Engineer: The target is the cellulose synthase operon protein YhjQ from Vibrionales, possibly just one domain of it: MKRLVFVSLRGGCGSTTITANLAQALVKINKQVLAIDASPENLLGLHLGLLNGEHDGWAARMLQNLSLFESGYQSPQGAVFLPFGQLSSKQQHQFEQNRAQFLNSLAETTLNASEEQGEQWQLFHSQLSDLNNLLANGAIDAIDAVFLTITADALSYSALQSWIQNHSLFHDLVAMGKLRILISHYQPETEVGRDFMLVLKKEYGRILVPVLIHRDTALLDCVANLTTVQHFSPISQAAKDFQSLAFWCVSTFSSKQSQG

The starting design is a 91-residue minibinder: SLSEKMEEVVEKAADLLKSAYENGEEISEELKEKFEELYEEYDELYFADEEDPYSEEMYILFLSQAAVKYAAEEDVDLEALWRYILDILER

Here is the predicted structure of the unmutated complex.
């Protein structure tokens, strides 16, 4: 079983988009996938064919001591996902009071359920600020990688330096060999974008994912149609990037024993 | 341009992969050497002004780009194609 966590360094870095499109690319190469939306924004489902609105999800069910997996959905292209779900104002307050416990319980419950499935890929979308909660109480030992998504620009570079300096979790994940940096919105036509890629390669080359996710309007168009880019625009640059990322993930994680 | 030269090497690898896969070629040491020679050409272009050594992750990326390029122009079973490439990687 492989368990990957996707977070964005900054708003707009695209971890939701990446989680959904990688999930579908893995299904396309016949992997069993469960995508899990740990974010209260509840946006992962839009990429996978579920309209935003009143629908069940794991958070409301956990608040009610009900089974989380009865809120599972399947995209038209076969990706299985567990949405955060819509919370009422009262439920939202209850979640916030117990946020750390609920996120950690999500990580534990999904681990225990996977024991019946064998070769499942679990892809978590999480907010960066929730990462400690998700990985608490030994849950970090049961994940294979955290993918920190960033853009190759001055603001993302500065934010990355600040996050590294202020958060011990970065150093812990690097020391365990579990942190990978994934570049999104790549614009090879700009000198500034290429220059910041060189800076990032020099400083973080050991943990950079070599697959770059290009800036592509096909990613905006596909989510507007409630689907992933490989279905919507299979010959687009973004579709090629996610297929390459899926191939790379299968080769990288299946050929090496995860620590944990 | 350098980007165009790298794309030409990826296209050579896609053509080699297409030929080998469609003809049912057994994965020989000669075939592995051909892919490694193309990767060495790609690696020299990619790292021309850096001291970064050849890495297995970059070779996997190179082969994935070749597979994606081949599959974009042909109706291939992506899982079966990647299993063939995993055998080239000895995985």
């Amino acid at each position: 079983m492989k368990r990957l966590v996707f977070v964005s360094l900054r708003g707009g870095c695209g971890s939701t988009t990446i989680t959904a499109n990688l999930a579908q690319a893995l299904v396309k190469i016949n992997k069993q996938v469960l995508a899990i939306d740990a974010s209260p924004e509840n946006l992962l489902g839009l990429h996978l064919g579920l309209l935003n609105g009143e629908h069940d999800g794991w958070a409301a069910r956990m608040l009610q001591n009900l089974s989380l997996f009865e809120s599972g959905y399947q995209s038209p292209q076969g990706a299985v996902f567990l949405p955060f779900g819509q919370l009422s104002s009262k439920q939202q307050h209850q979640f916030e009071q117990n946020r750390a416990q609920f996120l950690n319980s999500l990580a534990e419950t999904t681990l225990n359920a996977s024991e019946e499935q064998g070769e499942q890929w679990q892809l978590f979308h999480s907010q960066l600020s929730d990462l400690n909660n998700l990985l608490a109480n030994g849950a970090i030992d049961a994940i294979d990688a955290v993918f920190l998504t960033i853009t190759a620009d001055a603001l993302s570079y500065s934010a990355l330096q600040s996050w590294i300096q202020n958060h011990s979790l970065f150093h812990d994940l690097v020391a365990m060999g579990k942190l990978r940096i994934l570049i999104s919105h790549y614009q090879p036509e700009t000198e500034v974008g290429r220059d910041f890629m060189l800076v990032l390669k020099k400083e973080y080359g050991r943990i950079l994912v070599p697959v770059l996710i290009h800036r592509d309007t096909a990613l905006l168009d596909c989510v507007a149609n409630l689907t992933t880019v490989q279905h919507f625009s299979p010959i687009s640059q973004a579709a090629k990037d996610f297929q390459s990322l899926a191939f790379w993930c299968v080769s990288t994680f299946s050929s090496k024993q995860s620590q944990g | 341009s350098l980007s165009e030269k790298m794309e030409e090497v990826v296209e050579k690898a896609a053509d080699l992969l297409k030929s080998a896969y469609e003809n049912g070629e057994e994965i020989s040491e000669e075939l592995k050497e051909k892919f490694e020679e193309l990767y060495e050409e790609y690696d020299e272009l990619y790292f021309a002004d850096e001291e970064d050594p050849y890495s297995e992750e970059m070779y996997i990326l190179f082969l994935s780009q070749a597979a994606v390029k081949y599959a974009a122009e042909e109706d291939v079973d992506l899982e079966a194609l990647w299993r063939y490439i995993l055998d080239i990687l000895e995985r």

Where does it sit?

Analyst: The structures and binding effects are plausible, but all are computed rather than measured. The site centres on the target helix running through K240, S244, F247, W248 and S251. Binder helix 3 lies against it with I60, S64 and V68, while its E57 forms a salt bridge with target R180. Binder helix 4 meets the same helix through W82 and L86, and reaches target K28, I29 and N30 through L78 and E79. From binder helix 2, Y46 hydrogen-bonds to target K201.

Engineer: Call the best design so far the parent sequence. Is the binder worse than the parent sequence after L2Y?

Analyst: No, it is predicted to bind about the same. Neither leucine nor tyrosine keeps a steady hold on the target from this spot in helix 1. Binder Y46 stops packing against target K201, at no apparent cost. L2 stays.

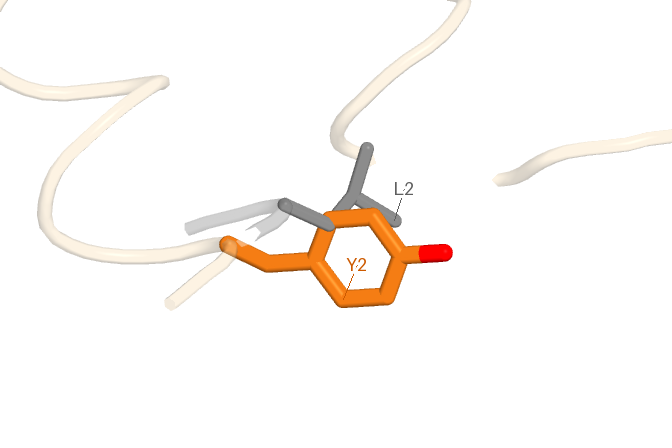
L2Y has no target residue near enough to draw; close-ups show old side chains in gray, new ones in orange and target residues in blue. Each close-up shows one of several predicted models, with close polar atoms joined by dashes; only those that persist from model to model count as bonds in the text.

Engineer: What does E79L do to affinity?

Analyst: It lowers predicted affinity sharply. E79, in helix 4, rests against target I29 and N30 and hydrogen-bonds to N30. Leucine's side chain cannot make that bond, which may explain the loss, but the variant cannot be placed reliably on the target. E79 stays.

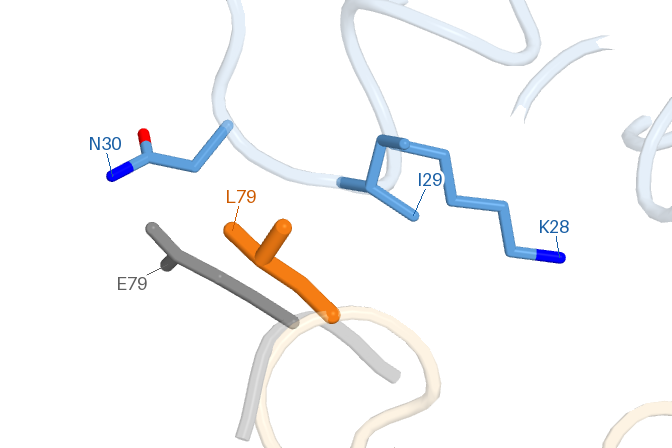
E79L, overlaid on the earlier design's pose, with target K28, I29 and N30.

Engineer: Is S64L an upgrade or a downgrade?

Analyst: A large predicted downgrade, so serine remains. S64, in helix 3, nestles against target S244 and F247 and hydrogen-bonds to S244. The variant's position is uncertain, but leucine lacks the hydroxyl and is probably too bulky where the helices come close.

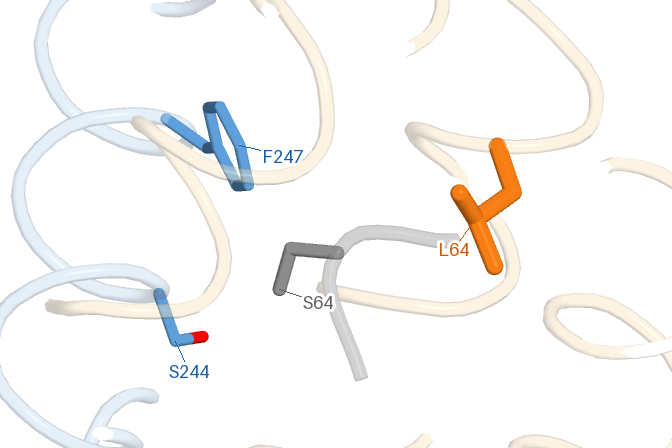
S64L, overlaid on the earlier design's pose, with target S244 and F247.

Engineer: Assume S3E/V68T is introduced. Is binding predicted to drop?

Analyst: No, it's predicted to rise. In helix 1, S3 has no lasting contact, whereas E3 reaches target P188. In helix 3, V68 lies against target K240, Q243, S244 and F247. T68 still meets K240 and Q243, and hydrogen-bonds to both the backbone and side chain of S244.

Threonine is close to valine in shape but carries a hydroxyl, which plausibly suits this polar patch. Elsewhere, binder E56 gains a salt bridge to target K256, and binder L78 loses touch with target F247. Neither edit can take the credit alone, and both enter the parent sequence.

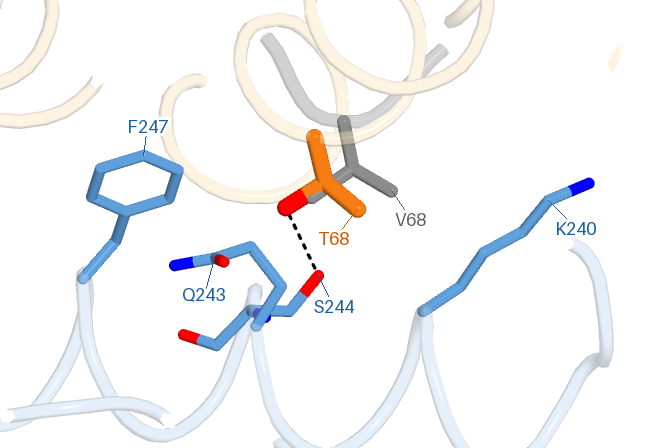
V68T with target K240, Q243, S244 and F247.

Engineer: Does the L78D variant bind more tightly than this parent sequence?

Analyst: No, modelled binding is far weaker. L78, in helix 4, leans on target K28 and I29. Aspartate might seem a good partner for lysine, but the variant finds no dependable placement. The patch likely needs nonpolar cover for the isoleucine and the lysine's hydrocarbon stem. L78 is kept.

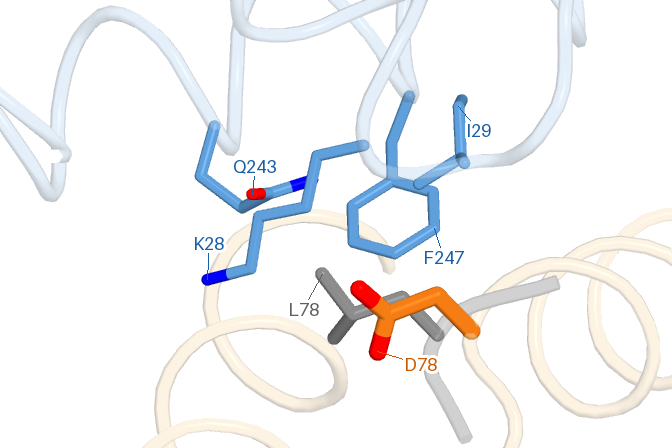
L78D with target K28, I29, Q243 and F247.

Engineer: Does E3Y weaken binding?

Analyst: Yes, the predicted loss is large. Tyrosine touches target P188 from helix 1, as glutamate does, while binder R91 loses contact with target K256. Those contacts don't explain so steep a fall. E3 stays.

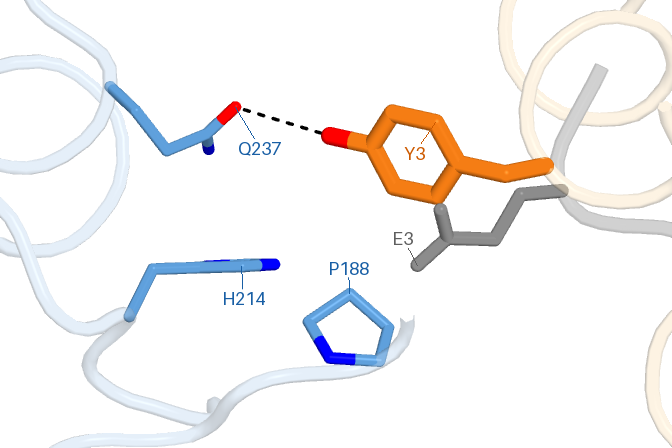
E3Y with target P188, H214 and Q237.

Engineer: Is the binder worse after M58L?

Analyst: No, it is expected to bind far better. M58, in helix 3, presses against target P210, which leucine only grazes. Meanwhile, binder Y46 gains hydrogen bonds from its backbone to target K201 and from its side chain to the backbone of P210. The shorter leucine may leave Y46 room to settle against that target loop. M58L joins the parent sequence.

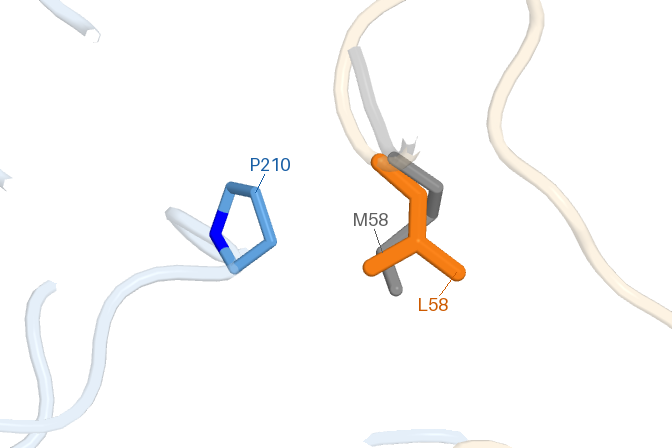
M58L with target P210.

Engineer: What does E90G do to affinity?

Analyst: It lowers the computed affinity. E90, in the binder's terminal loop, has no stable partner, and glycine merely brushes target K256, so the contacts offer little explanation. Glycine's flexibility might loosen the end of the chain. E90 is retained.

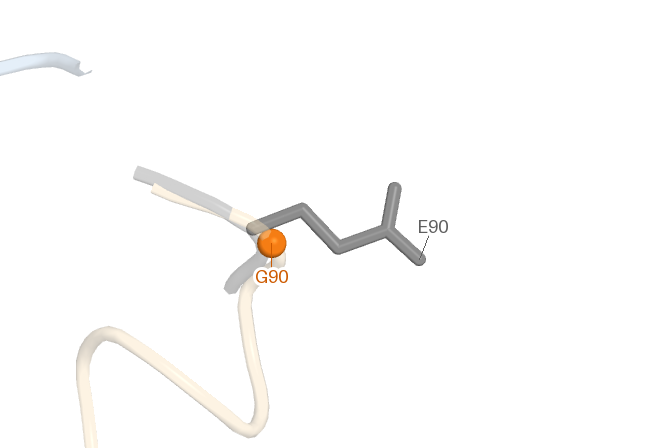
E90G, with no target residue close enough to draw.

Engineer: On the current parent sequence, is L78D an upgrade or a downgrade?

Analyst: Again a large predicted downgrade. Binder L78 still covers target K28 and I29, and with aspartate the complex again has no trustworthy arrangement. The gain from M58L does not appear to make that nonpolar contact dispensable, so leucine stays.

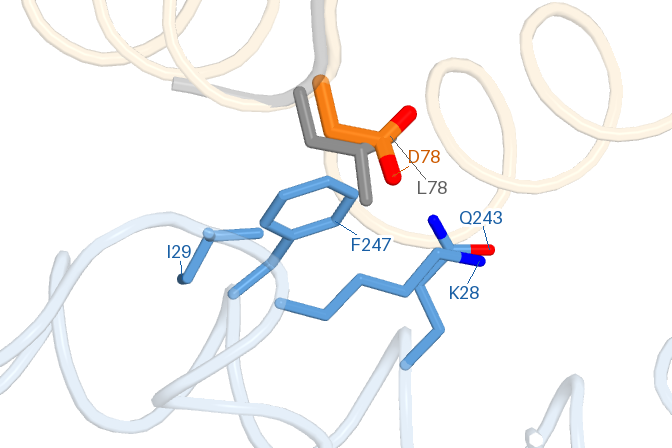
L78D beside target K28, I29, Q243 and F247.

Engineer: Suppose I60T is introduced. Is binding predicted to drop?

Analyst: Yes, it's predicted to drop steeply. I60, in helix 3, lies against target W248 and S251. Threonine is also branched, but smaller and more polar, so it probably covers the tryptophan ring poorly. Its own contacts are unclear because the variant cannot be positioned with confidence. I60 remains.

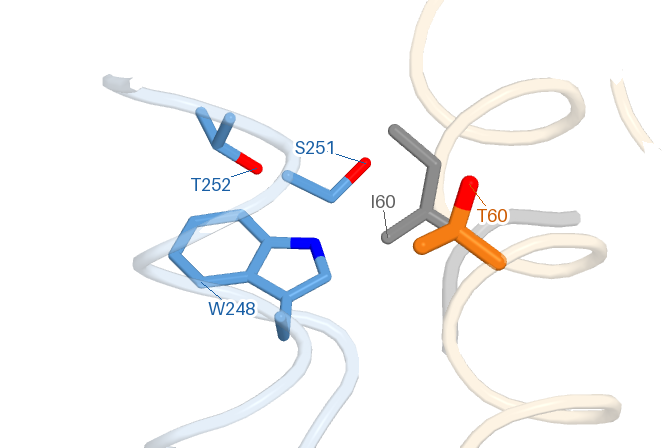
I60T with target W248, S251 and T252.

Engineer: Does the A67F variant bind more tightly?

Analyst: No, predicted binding is much weaker. A67, in helix 3, touches target F247. Pairing aromatic rings can be favorable, but this variant yields no reliable binding mode. The likely reason is that the gap fits a methyl group and cannot take a ring. Alanine stays.

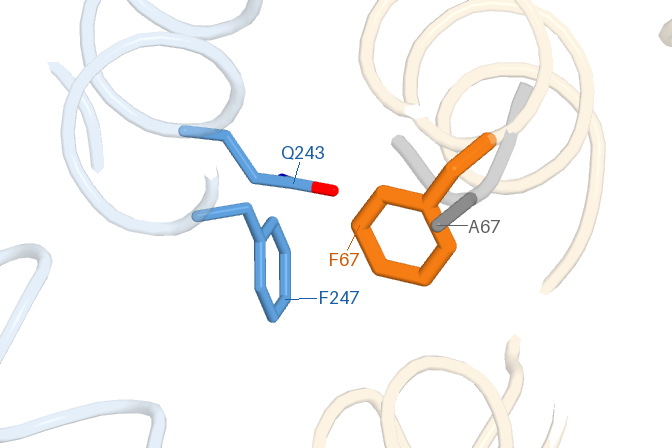
A67F with target Q243 and F247.

Engineer: Does W82A weaken binding?

Analyst: No, it is predicted to strengthen it. W82, in helix 4, contacts target K31, F247 and V250 and hydrogen-bonds to S251. Alanine keeps only the F247 contact. However, binder I85 now meets target F247, binder S64 meets target W248, and binder E90 forms a hydrogen bond with target Q257, backbone to backbone. Removing the large ring may let the surrounding surfaces fit more closely. W82A is carried forward.

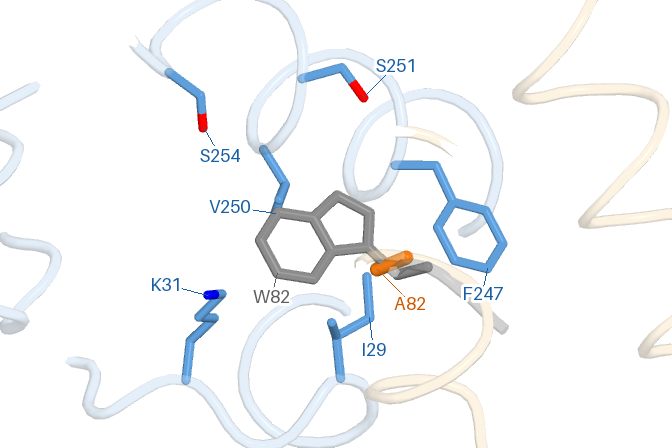
W82A with target I29, K31, F247, V250, S251 and S254.

Engineer: Is the binder worse after L61G/A82W?

Analyst: No, modelled binding is about the same. L61, in helix 3, rests on target P210 and V211, whereas glycine only skims P210 and W248. Binder W82 recovers its earlier contacts, while the I85 and E90 contacts just gained disappear. Binder E3 hydrogen-bonds to target Y186, and binder R83 comes near target K31, another positive charge.

The edits may offset each other, so this trial cannot apportion their effects, though it suggests L61 is not essential. Neither is kept.

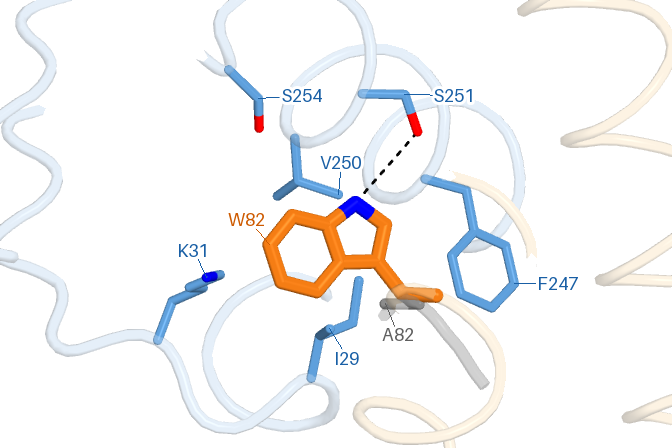
A82W with target I29, K31, F247, V250, S251 and S254.

Engineer: What does A48E do to affinity?

Analyst: Nothing meaningful; predicted affinity holds steady. A48 sits in a binder loop without persistent target contact, and glutamate scarcely reaches target L198. Binder Y54 picks up contact with target P210, to no evident benefit. The position seems peripheral, and the parent sequence is unchanged.

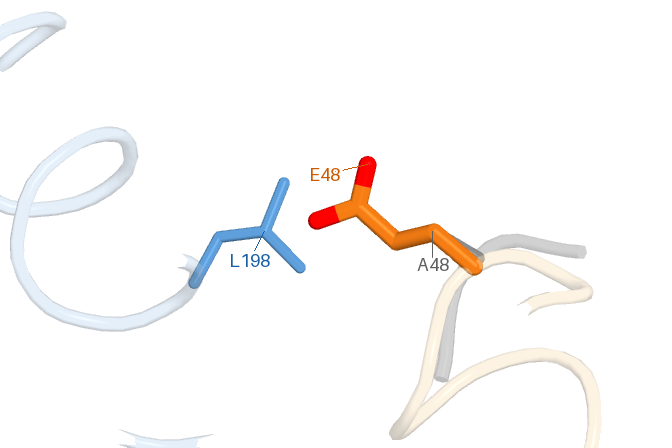
A48E with target L198.

Engineer: Which design comes out best overall?

Analyst: The one carrying S3E/M58L/V68T/W82A, which has a confidently modelled interface and is predicted to bind far better than the start: SLEEKMEEVVEKAADLLKSAYENGEEISEELKEKFEELYEEYDELYFADEEDPYSEELYILFLSQAATKYAAEEDVDLEALARYILDILER

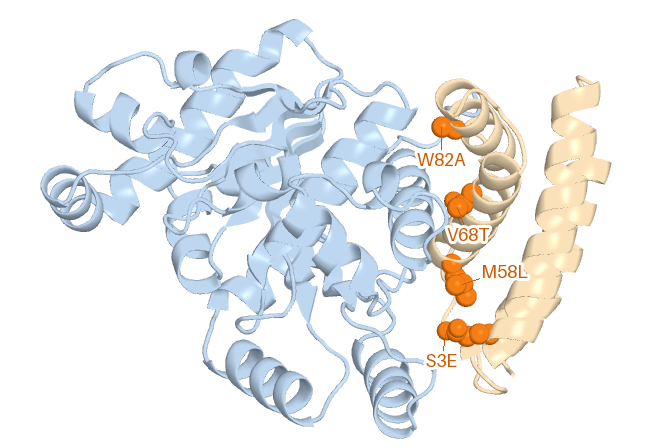
The final complex, with the target pale blue, the binder pale orange and side chains that differ from the start as orange spheres.

Engineer: What does this target want from a binder?

Analyst: The predictions favor a close fit around target F247 and W248. On the binder, that means hydrophobic I60 and small side chains at 64, 67 and 82, with I85 also covering the site. Nonpolar binder L78 suits target K28 and I29.

They also favor hydrogen-bonding side chains opposite polar groups: binder E79 at target N30, and possibly binder T68 at target S244, though its gain is shared with E3. Leucine is preferred to methionine at binder position 58, perhaps because it helps Y46 engage. The salt bridge from binder E57 to target R180 persists but is untested.

On the binder, the predictions argue against bulk at 64 or 67, shorter polar side chains at 60 or 78, leucine at 79, tyrosine at 3 and glycine at 90.